Side-chain substitutions in a nanobody against a DUF4440 protein

The starting design was a 112-residue nanobody, modelled against helices, strands and loops of a DUF4440 domain-containing protein from Bacillales. All structures and outcomes described here are unverified predictions, computed rather than measured.

Target sequence: MENESAALKKHLCQLEQMLLKPEIRSSPKEPEKLLADDFFEFGSSGVDEGGLNIRKMTLYDFKIHPLSENAVLPTFRVKDETRRQDTLRSSIWKFCDGRWQMFFHQGTLIKS

Starting nanobody: EVQLVESGGGLVQAGGSLRLSCVASGITLEDSFNAWYRQPPGNERDWVATIGDGFIHYADSVKGRFTVSRDNAKNTLYLQMNSLEPEDTATYYCWDQFNDIWGQGTLVTVSS

Co-folded model of the target and the binder:
Amino acid sequence: MENESAALKKHLCQLEQMLLKPEIRSSPKEPEKLLADDFFEFGSSGVDEGGLNIRKMTLYDFKIHPLSENAVLPTFRVKDETRRQDTLRSSIWKFCDGRWQMFFHQGTLIKS
Amino acid sequence: EVQLVESGGGLVQAGGSLRLSCVASGITLEDSFNAWYRQPPGNERDWVATIGDGFIHYADSVKGRFTVSRDNAKNTLYLQMNSLEPEDTATYYCWDQFNDIWGQGTLVTVSS
Repeated sequence: MENESAALKKHLCQLEQMLLKPEIRSSPKEPEKLLADDFFEFGSSGVDEGGLNIRKMTLYDFKIHPLSENAVLPTFRVKDETRRQDTLRSSIWKFCDGRWQMFFHQGTLIKS
Repeated sequence: EVQLVESGGGLVQAGGSLRLSCVASGITLEDSFNAWYRQPPGNERDWVATIGDGFIHYADSVKGRFTVSRDNAKNTLYLQMNSLEPEDTATYYCWDQFNDIWGQGTLVTVSS
């Protein structure tokens, strides 16, 4: 049980980190490969239609919270070194159509 | 360089069996979730099976007939296909979610 959770944690952490990479964020279609068809998000960082800003960002304090066998809630922090801002992040990932897909994402700005 | 190479496809009669292999280079399959997809002639690509550490799921159409497995020491993904039916005719692709890398495919033809 704990070993299976650790493997999923590692995998989702890697996917979340991939979405922060400048080379992925600069491509309009690369992030969409990880998103569910009905993906939605609440954010103050200016993400429109699933697009991502190009910024230098580092993910830390990654945790997962299983909701079911096919749904997981990661929580983590992102340091935006370009804007000198930190955010708390949460996502819901679901396993559907053979892959883990991000269904929901929300970021909350932290006063730095 | 990073690549996935499928092999093991061919012509088989209905009721027969085939074992597909997918050898990875430049990446480590164990760090990711890996899947088999198939594309029947003239149709869209359909999910077949997904494997990760402690995680194995199948499409309903192949449950009980197909088995996905991974040999981490050989960095190879397998698909054992038993009780093949003509509707299993397709080009089979392996996929690595973390790197978003697909193989070139291996053709399976199931004759009635």

Residues are numbered sequentially along each chain, without an antibody numbering scheme. In the binder's CDR1, D31 formed a salt bridge with target K10, and F33 lay against target H11 and W100. Framework residues Y37 and W47, together with T50, F55 and H57 of CDR2, gathered around the target's stretch from F95 to W100. In CDR3, binder W95 met target R99, binder Q97 and F98 reached a target helix at Q14, L15 and M18, and binder D100 paired with target K33. Each mutant carried one substitution in the binder and was compared with the running best, initially this design.

The first change was F55V, in CDR2, and the predicted outcome was a decline in binding. Phenylalanine had rested against the target's aromatic F95 and W100, whereas valine could not be placed with confidence. Its short side chain probably could not cover the same surface, though the uncertain structure leaves this a guess.

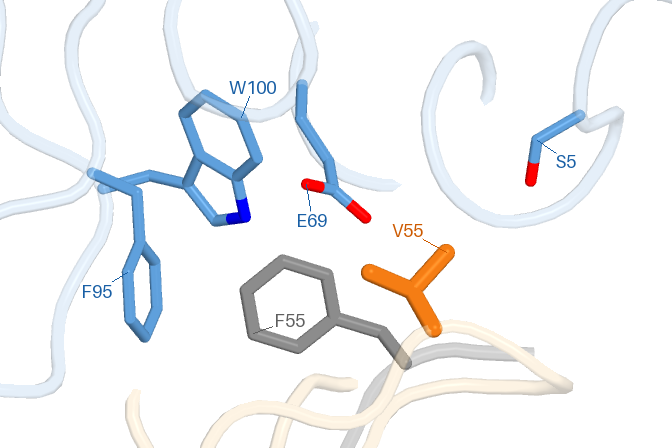
F55V near target E69, F95 and W100, with the old side chain in gray, the new one in orange and target residues in blue. Here and below, any dashes link polar atoms that lie close in one sampled model; the discussion ignores those that don't recur across predictions.

Introducing H57R into CDR2 raised the predicted affinity. Histidine had touched only target F95. Arginine kept that contact and added a salt bridge with target E4 and a hydrogen bond to the backbone of target E69, while binder F55 also gained contact with E4. A long side chain with a positive tip seemed well suited to a hydrophobic spot bordered by acidic residues. This mutant became the running best.

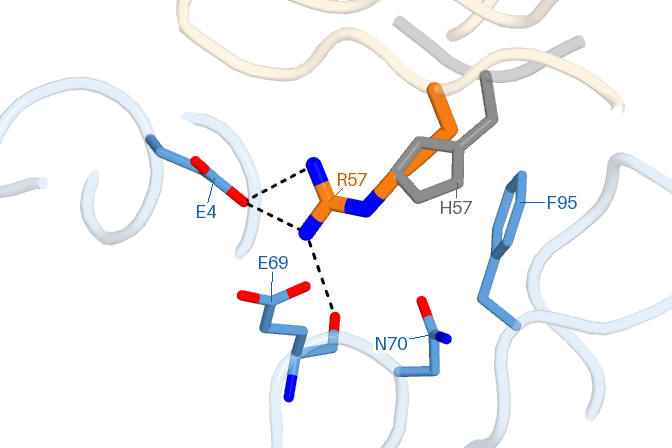
H57R with target E4, E69, N70 and F95.

When F33L was introduced into CDR1, predicted binding held steady. In the running best, phenylalanine touched target L8, H11 and W100. Leucine kept only H11, while binder R57 gained a salt bridge with target E69. A smaller hydrophobic group appeared adequate here, but it offered no clear advantage, and F33 stayed.

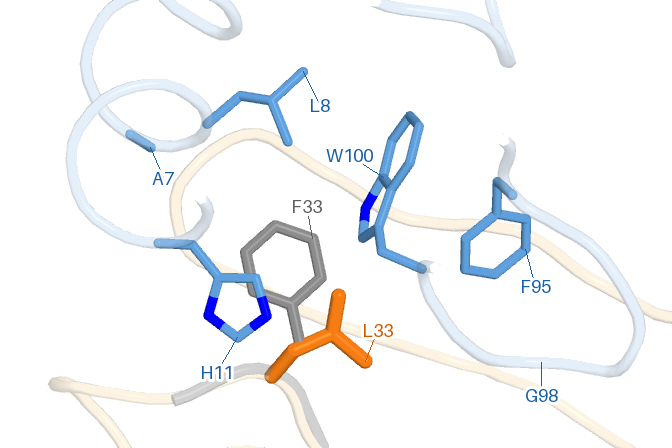
F33L with target L8, H11 and W100.

Put simply, R57A made the modelled binder stick less tightly. Alanine still touched target F95, but the salt bridge to E4 and the hydrogen bond to the E69 backbone disappeared, as did binder F55's contact with E4. Cutting a side chain back to a methyl group shows what the rest contributed, and here the polar end of arginine seemed to matter.

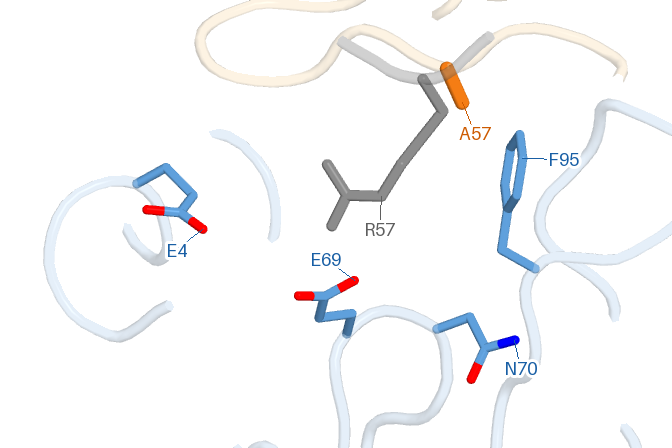
R57A with target E4, E69 and F95.

With T50F in CDR2, the binder was predicted to underperform the running best. Threonine had touched target F95 and hydrogen-bonded to the backbone of G98. Phenylalanine spread across target F95, G98, R99 and W100 but could not make that bond. Binder F33 also lost target L8, and binder Q97 lost a hydrogen bond to target H11. The ring may have crowded its neighbours, so touching more residues did not pay.

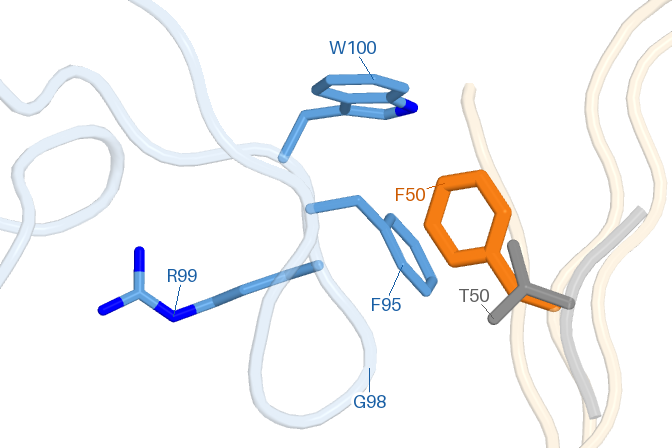
T50F with target F95, G98, R99 and W100.

The R57S mutant, set against the running best, was predicted to bind more weakly. Like alanine, serine retained target F95 while giving up E4 and the E69 backbone, and binder F55 again lost E4. Serine can donate a hydrogen bond, but it is uncharged and was presumably too short to reach arginine's partners.

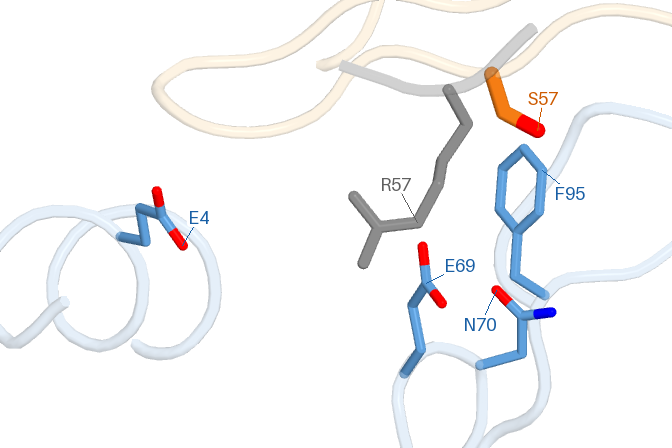
R57S with target E4, E69 and F95.

Another change was T50I, and the outcome was a large decline in predicted binding. The model gave no reliable placement for isoleucine, so its contacts could not explain the drop. Isoleucine branches as threonine does, but it is larger and lacks the hydroxyl. Together with T50F, this suggested that the position suited a small residue able to hydrogen-bond to the target's G98 backbone.

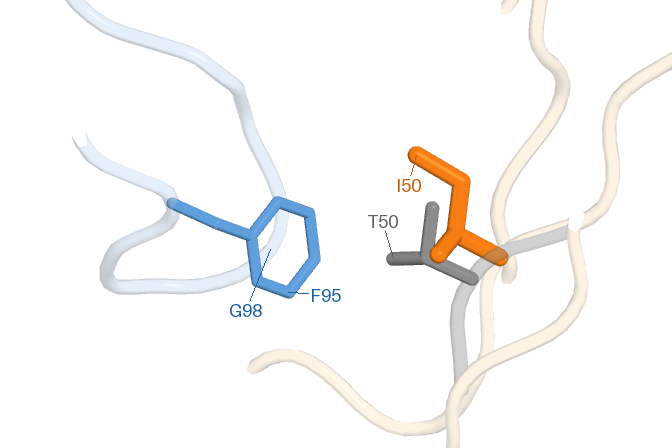
T50I with target F95 and G98.

Introducing R57E lowered the expected affinity. Glutamate still touched target F95, but it lost arginine's polar bonds and put a negative charge close to target E69. Binder F55 lost its contact with target E4 as well. Repulsion may have contributed, although the neutral replacements had also declined without it.

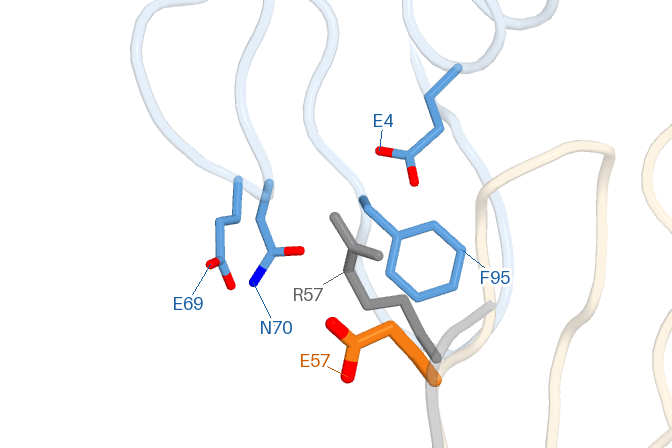
R57E with target E4, E69 and F95.

When R57P was introduced into the running best, modelled binding declined. Proline kept only the contact with target F95, and binder F55 again parted from target E4. Proline restricts the backbone, but its lack of a long, hydrogen-bonding side chain was probably explanation enough.

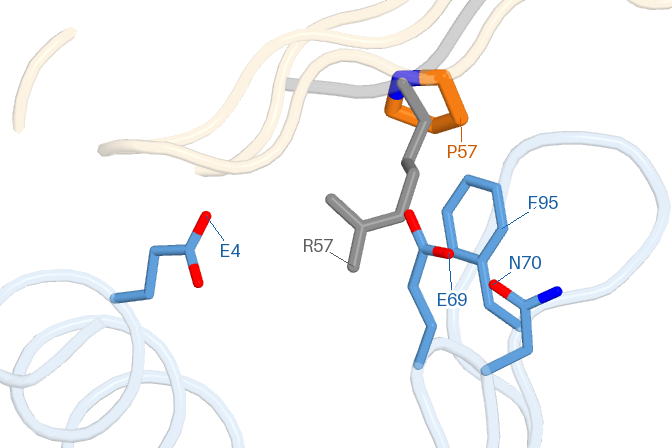
R57P with target E4, E69 and F95.

F98Y, in CDR3, left the binder predicted to stick about as tightly as before. Both rings lay against Q14 and M18 on the target helix. Tyrosine's added hydroxyl found no hydrogen-bonding partner on the target, which suggested that the shared ring did the work. The binder kept F98.

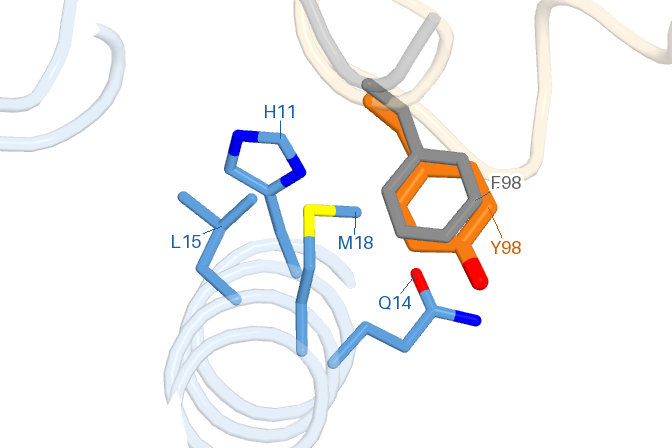
F98Y with target Q14, L15 and M18.

With F55N in place, the binder fell short of the running best in predicted binding. Phenylalanine had touched target E4, F95 and W100, while asparagine made no lasting contact with the target. Binder R57 also lost its salt bridge to E4. A small polar group was apparently no substitute for a broad ring, and the effect extended to a neighbour.

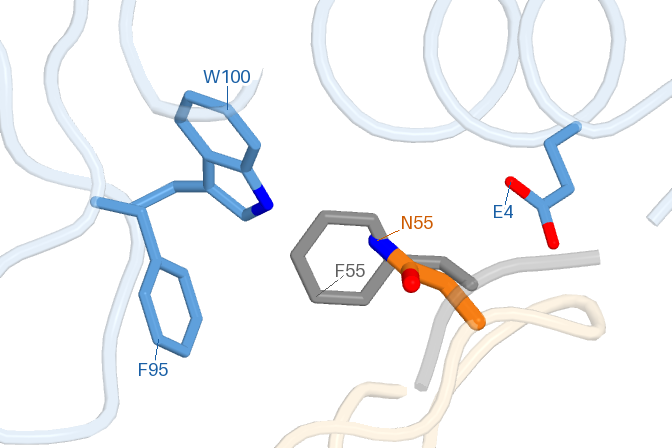
F55N with target E4, F95 and W100.

Compared with the running best, the F33Q mutant was predicted to bind far more weakly. Phenylalanine had contacted target L8, H11 and W100, but glutamine's position was too uncertain to assign any contacts. Because leucine had been tolerated, the likelier problem was a polar amide on a largely hydrophobic patch, rather than loss of the ring itself.

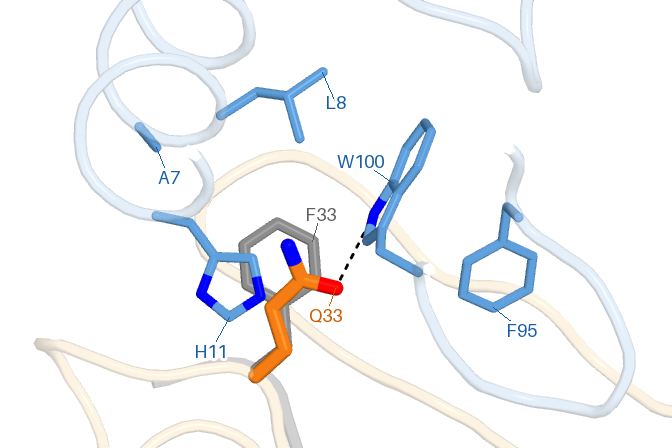
F33Q with target L8, H11 and W100.

The next change was F55Y, and the predicted outcome was an improvement. Tyrosine continued to rest against target E4 and W100, gave up the contact with F95, and added a hydrogen bond to W100. Unlike valine and asparagine, it preserved the ring, and its hydroxyl plausibly supplied the gain by finding a partner. This mutant, carrying H57R+F55Y, became the running best.

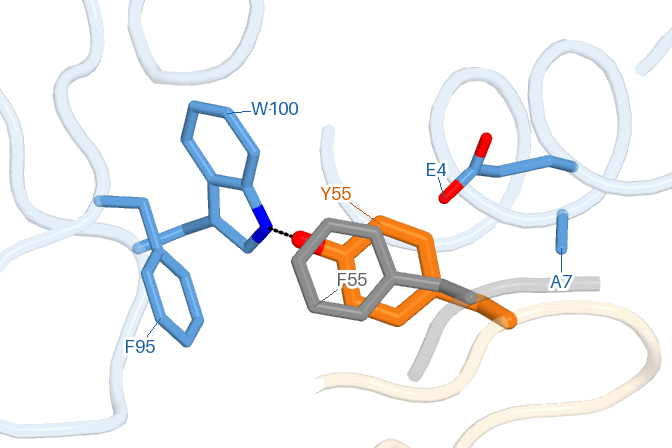
F55Y with target E4, F95 and W100.

Introducing D100N into CDR3 kept the predicted affinity about where it was. Aspartate had both touched target K33 and formed a salt bridge with it, while the similarly shaped but neutral asparagine only touched it. The charge pair seemed to contribute little, as often happens when water competes for both partners. The binder retained D100.

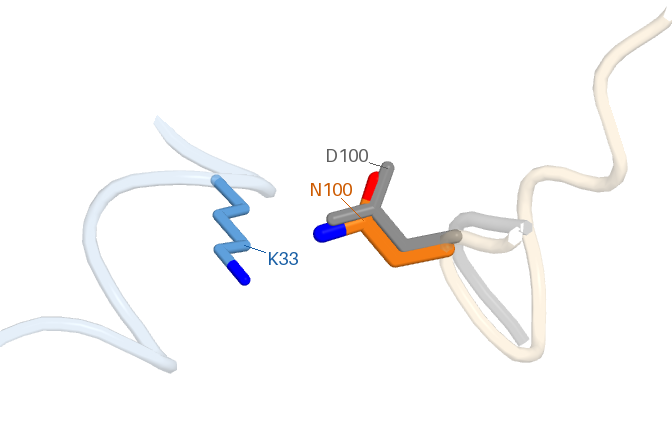
D100N with target K33.

When R57H restored the original histidine, predicted binding declined sharply. In the running best, arginine now touched target E69 and F95 and hydrogen-bonded to N70 and the E69 backbone. Histidine kept only F95, and binder Y37 lost its packing against target D97. Arginine's salt bridge to E4 was already absent in this background, so its value probably lay at least partly in reaching the target's E69–N70 loop.

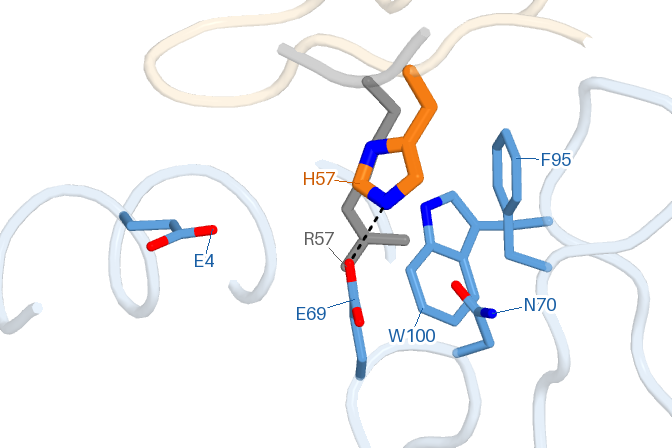
R57H with target E69, N70 and F95.

R57V made the binder's modelled grip on the target looser. Valine touched target F95 but had no means of hydrogen-bonding to E69 or N70. Every residue tried at this position had contacted F95, so arginine's advantage most likely came from the polar bonds it made beyond that ring.

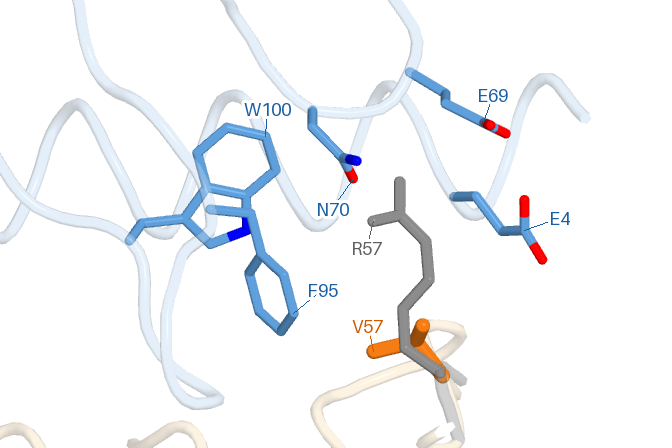
R57V with target E69, N70 and F95.

With Y55I in place, the binder was predicted to fall far behind the running best. Isoleucine lost tyrosine's contacts with target E4 and W100, including the hydrogen bond, and touched A7 and L8 instead. Binder F33 also lost target W100, binder Q97 its hydrogen bond to target H11, and binder D100 its salt bridge to target K33. Such scattered losses suggested that the ring helped seat the whole nanobody, which hydrophobicity alone could not do.

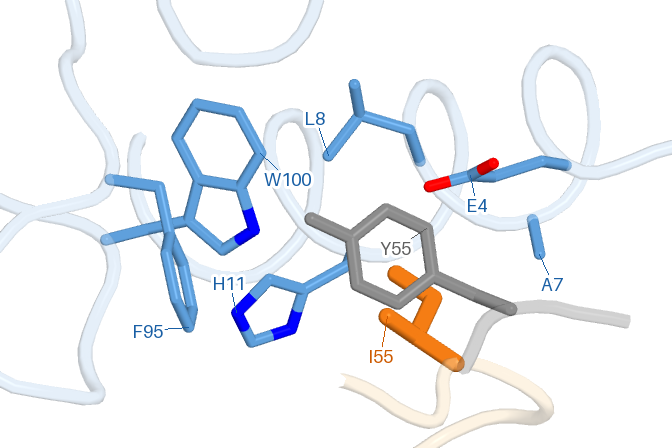
Y55I with target E4, A7, L8 and W100.

The D53E mutant, altered in CDR2, was predicted to bind about as well as the running best. Aspartate only grazed target A7, and the longer glutamate did the same. With the charge unchanged and no new partner gained, there was little reason to expect a difference. D53 stayed.

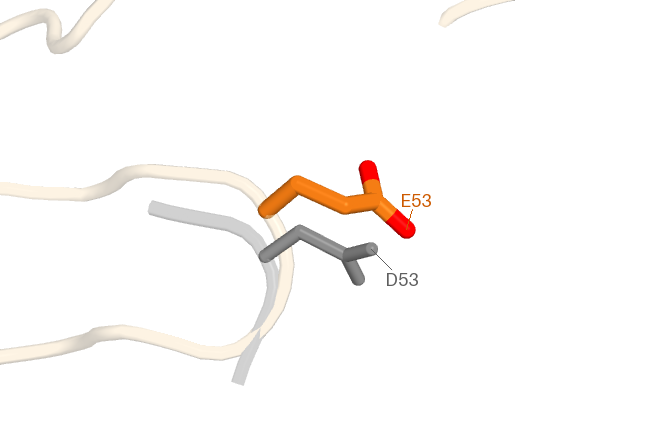
D53E, with no target residue close enough to be drawn.

A further change was A35Y, in CDR1, and the outcome was an improvement in predicted binding. Alanine had scarcely reached target G98, whereas tyrosine lay against target R99, and binder D31 gained a backbone hydrogen bond with target Q14. In exchange, binder F33, Y37 and T50 lost packing against target W100, D97 and F95, respectively. Aromatic rings sit well against arginine, and filling unused space there may have outweighed those losses. The substitution was kept.

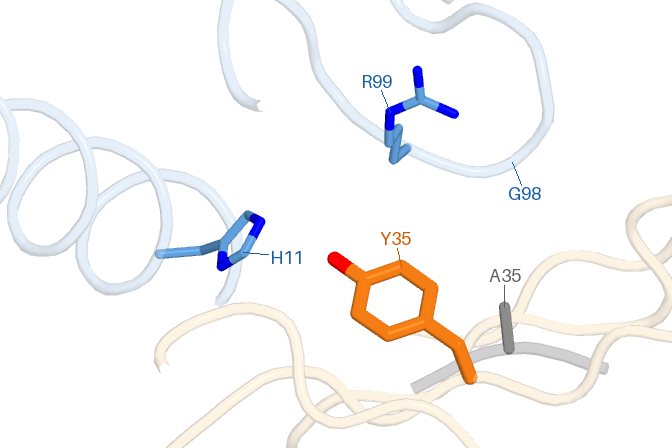
A35Y with target H11, G98 and R99.

The best design overall carried A35Y+F55Y+H57R. It was predicted to bind far better than the starting nanobody, although confidence in its modelled interface was only moderate.

Final nanobody: EVQLVESGGGLVQAGGSLRLSCVASGITLEDSFNYWYRQPPGNERDWVATIGDGYIRYADSVKGRFTVSRDNAKNTLYLQMNSLEPEDTATYYCWDQFNDIWGQGTLVTVSS

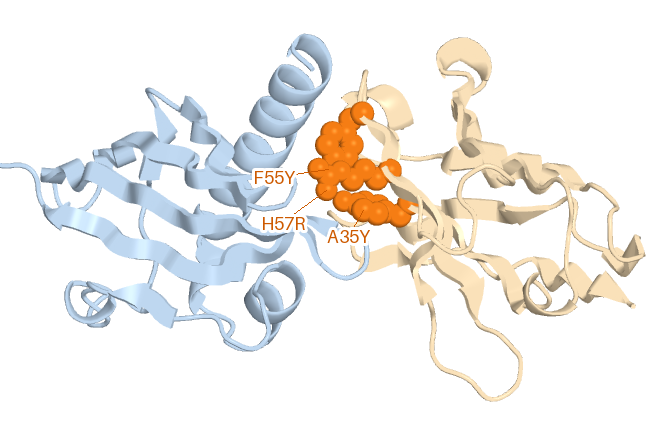
The final complex, with the target in pale blue, the binder in pale orange and the side chains that differ from the start as orange spheres.

For this target, the predictions favored a binder that combined hydrophobic cover of the F95 to W100 stretch with well-placed hydrogen bonds. Binder position 55 needed an aromatic ring, preferably tyrosine, beside target E4 and bonded to W100. Position 57 did best with arginine, which lay on target F95 and reached the E69–N70 loop. Position 35 gained from tyrosine against target R99. Position 33 suited phenylalanine or leucine against target H11, and position 50 suited the small threonine, bonded to the target's G98 backbone. Binder Y37, W47, W95 and Q97 also contributed contacts but were never varied, and conservative swaps at binder positions 53, 98 and 100 made little difference.

The predictions argued against non-aromatic residues at binder position 55, shorter or acidic ones at 57, polar glutamine at 33, and larger hydrophobic ones at 50. Added bulk was favored where there seemed to be room for it, and an added hydroxyl where the target offered a partner.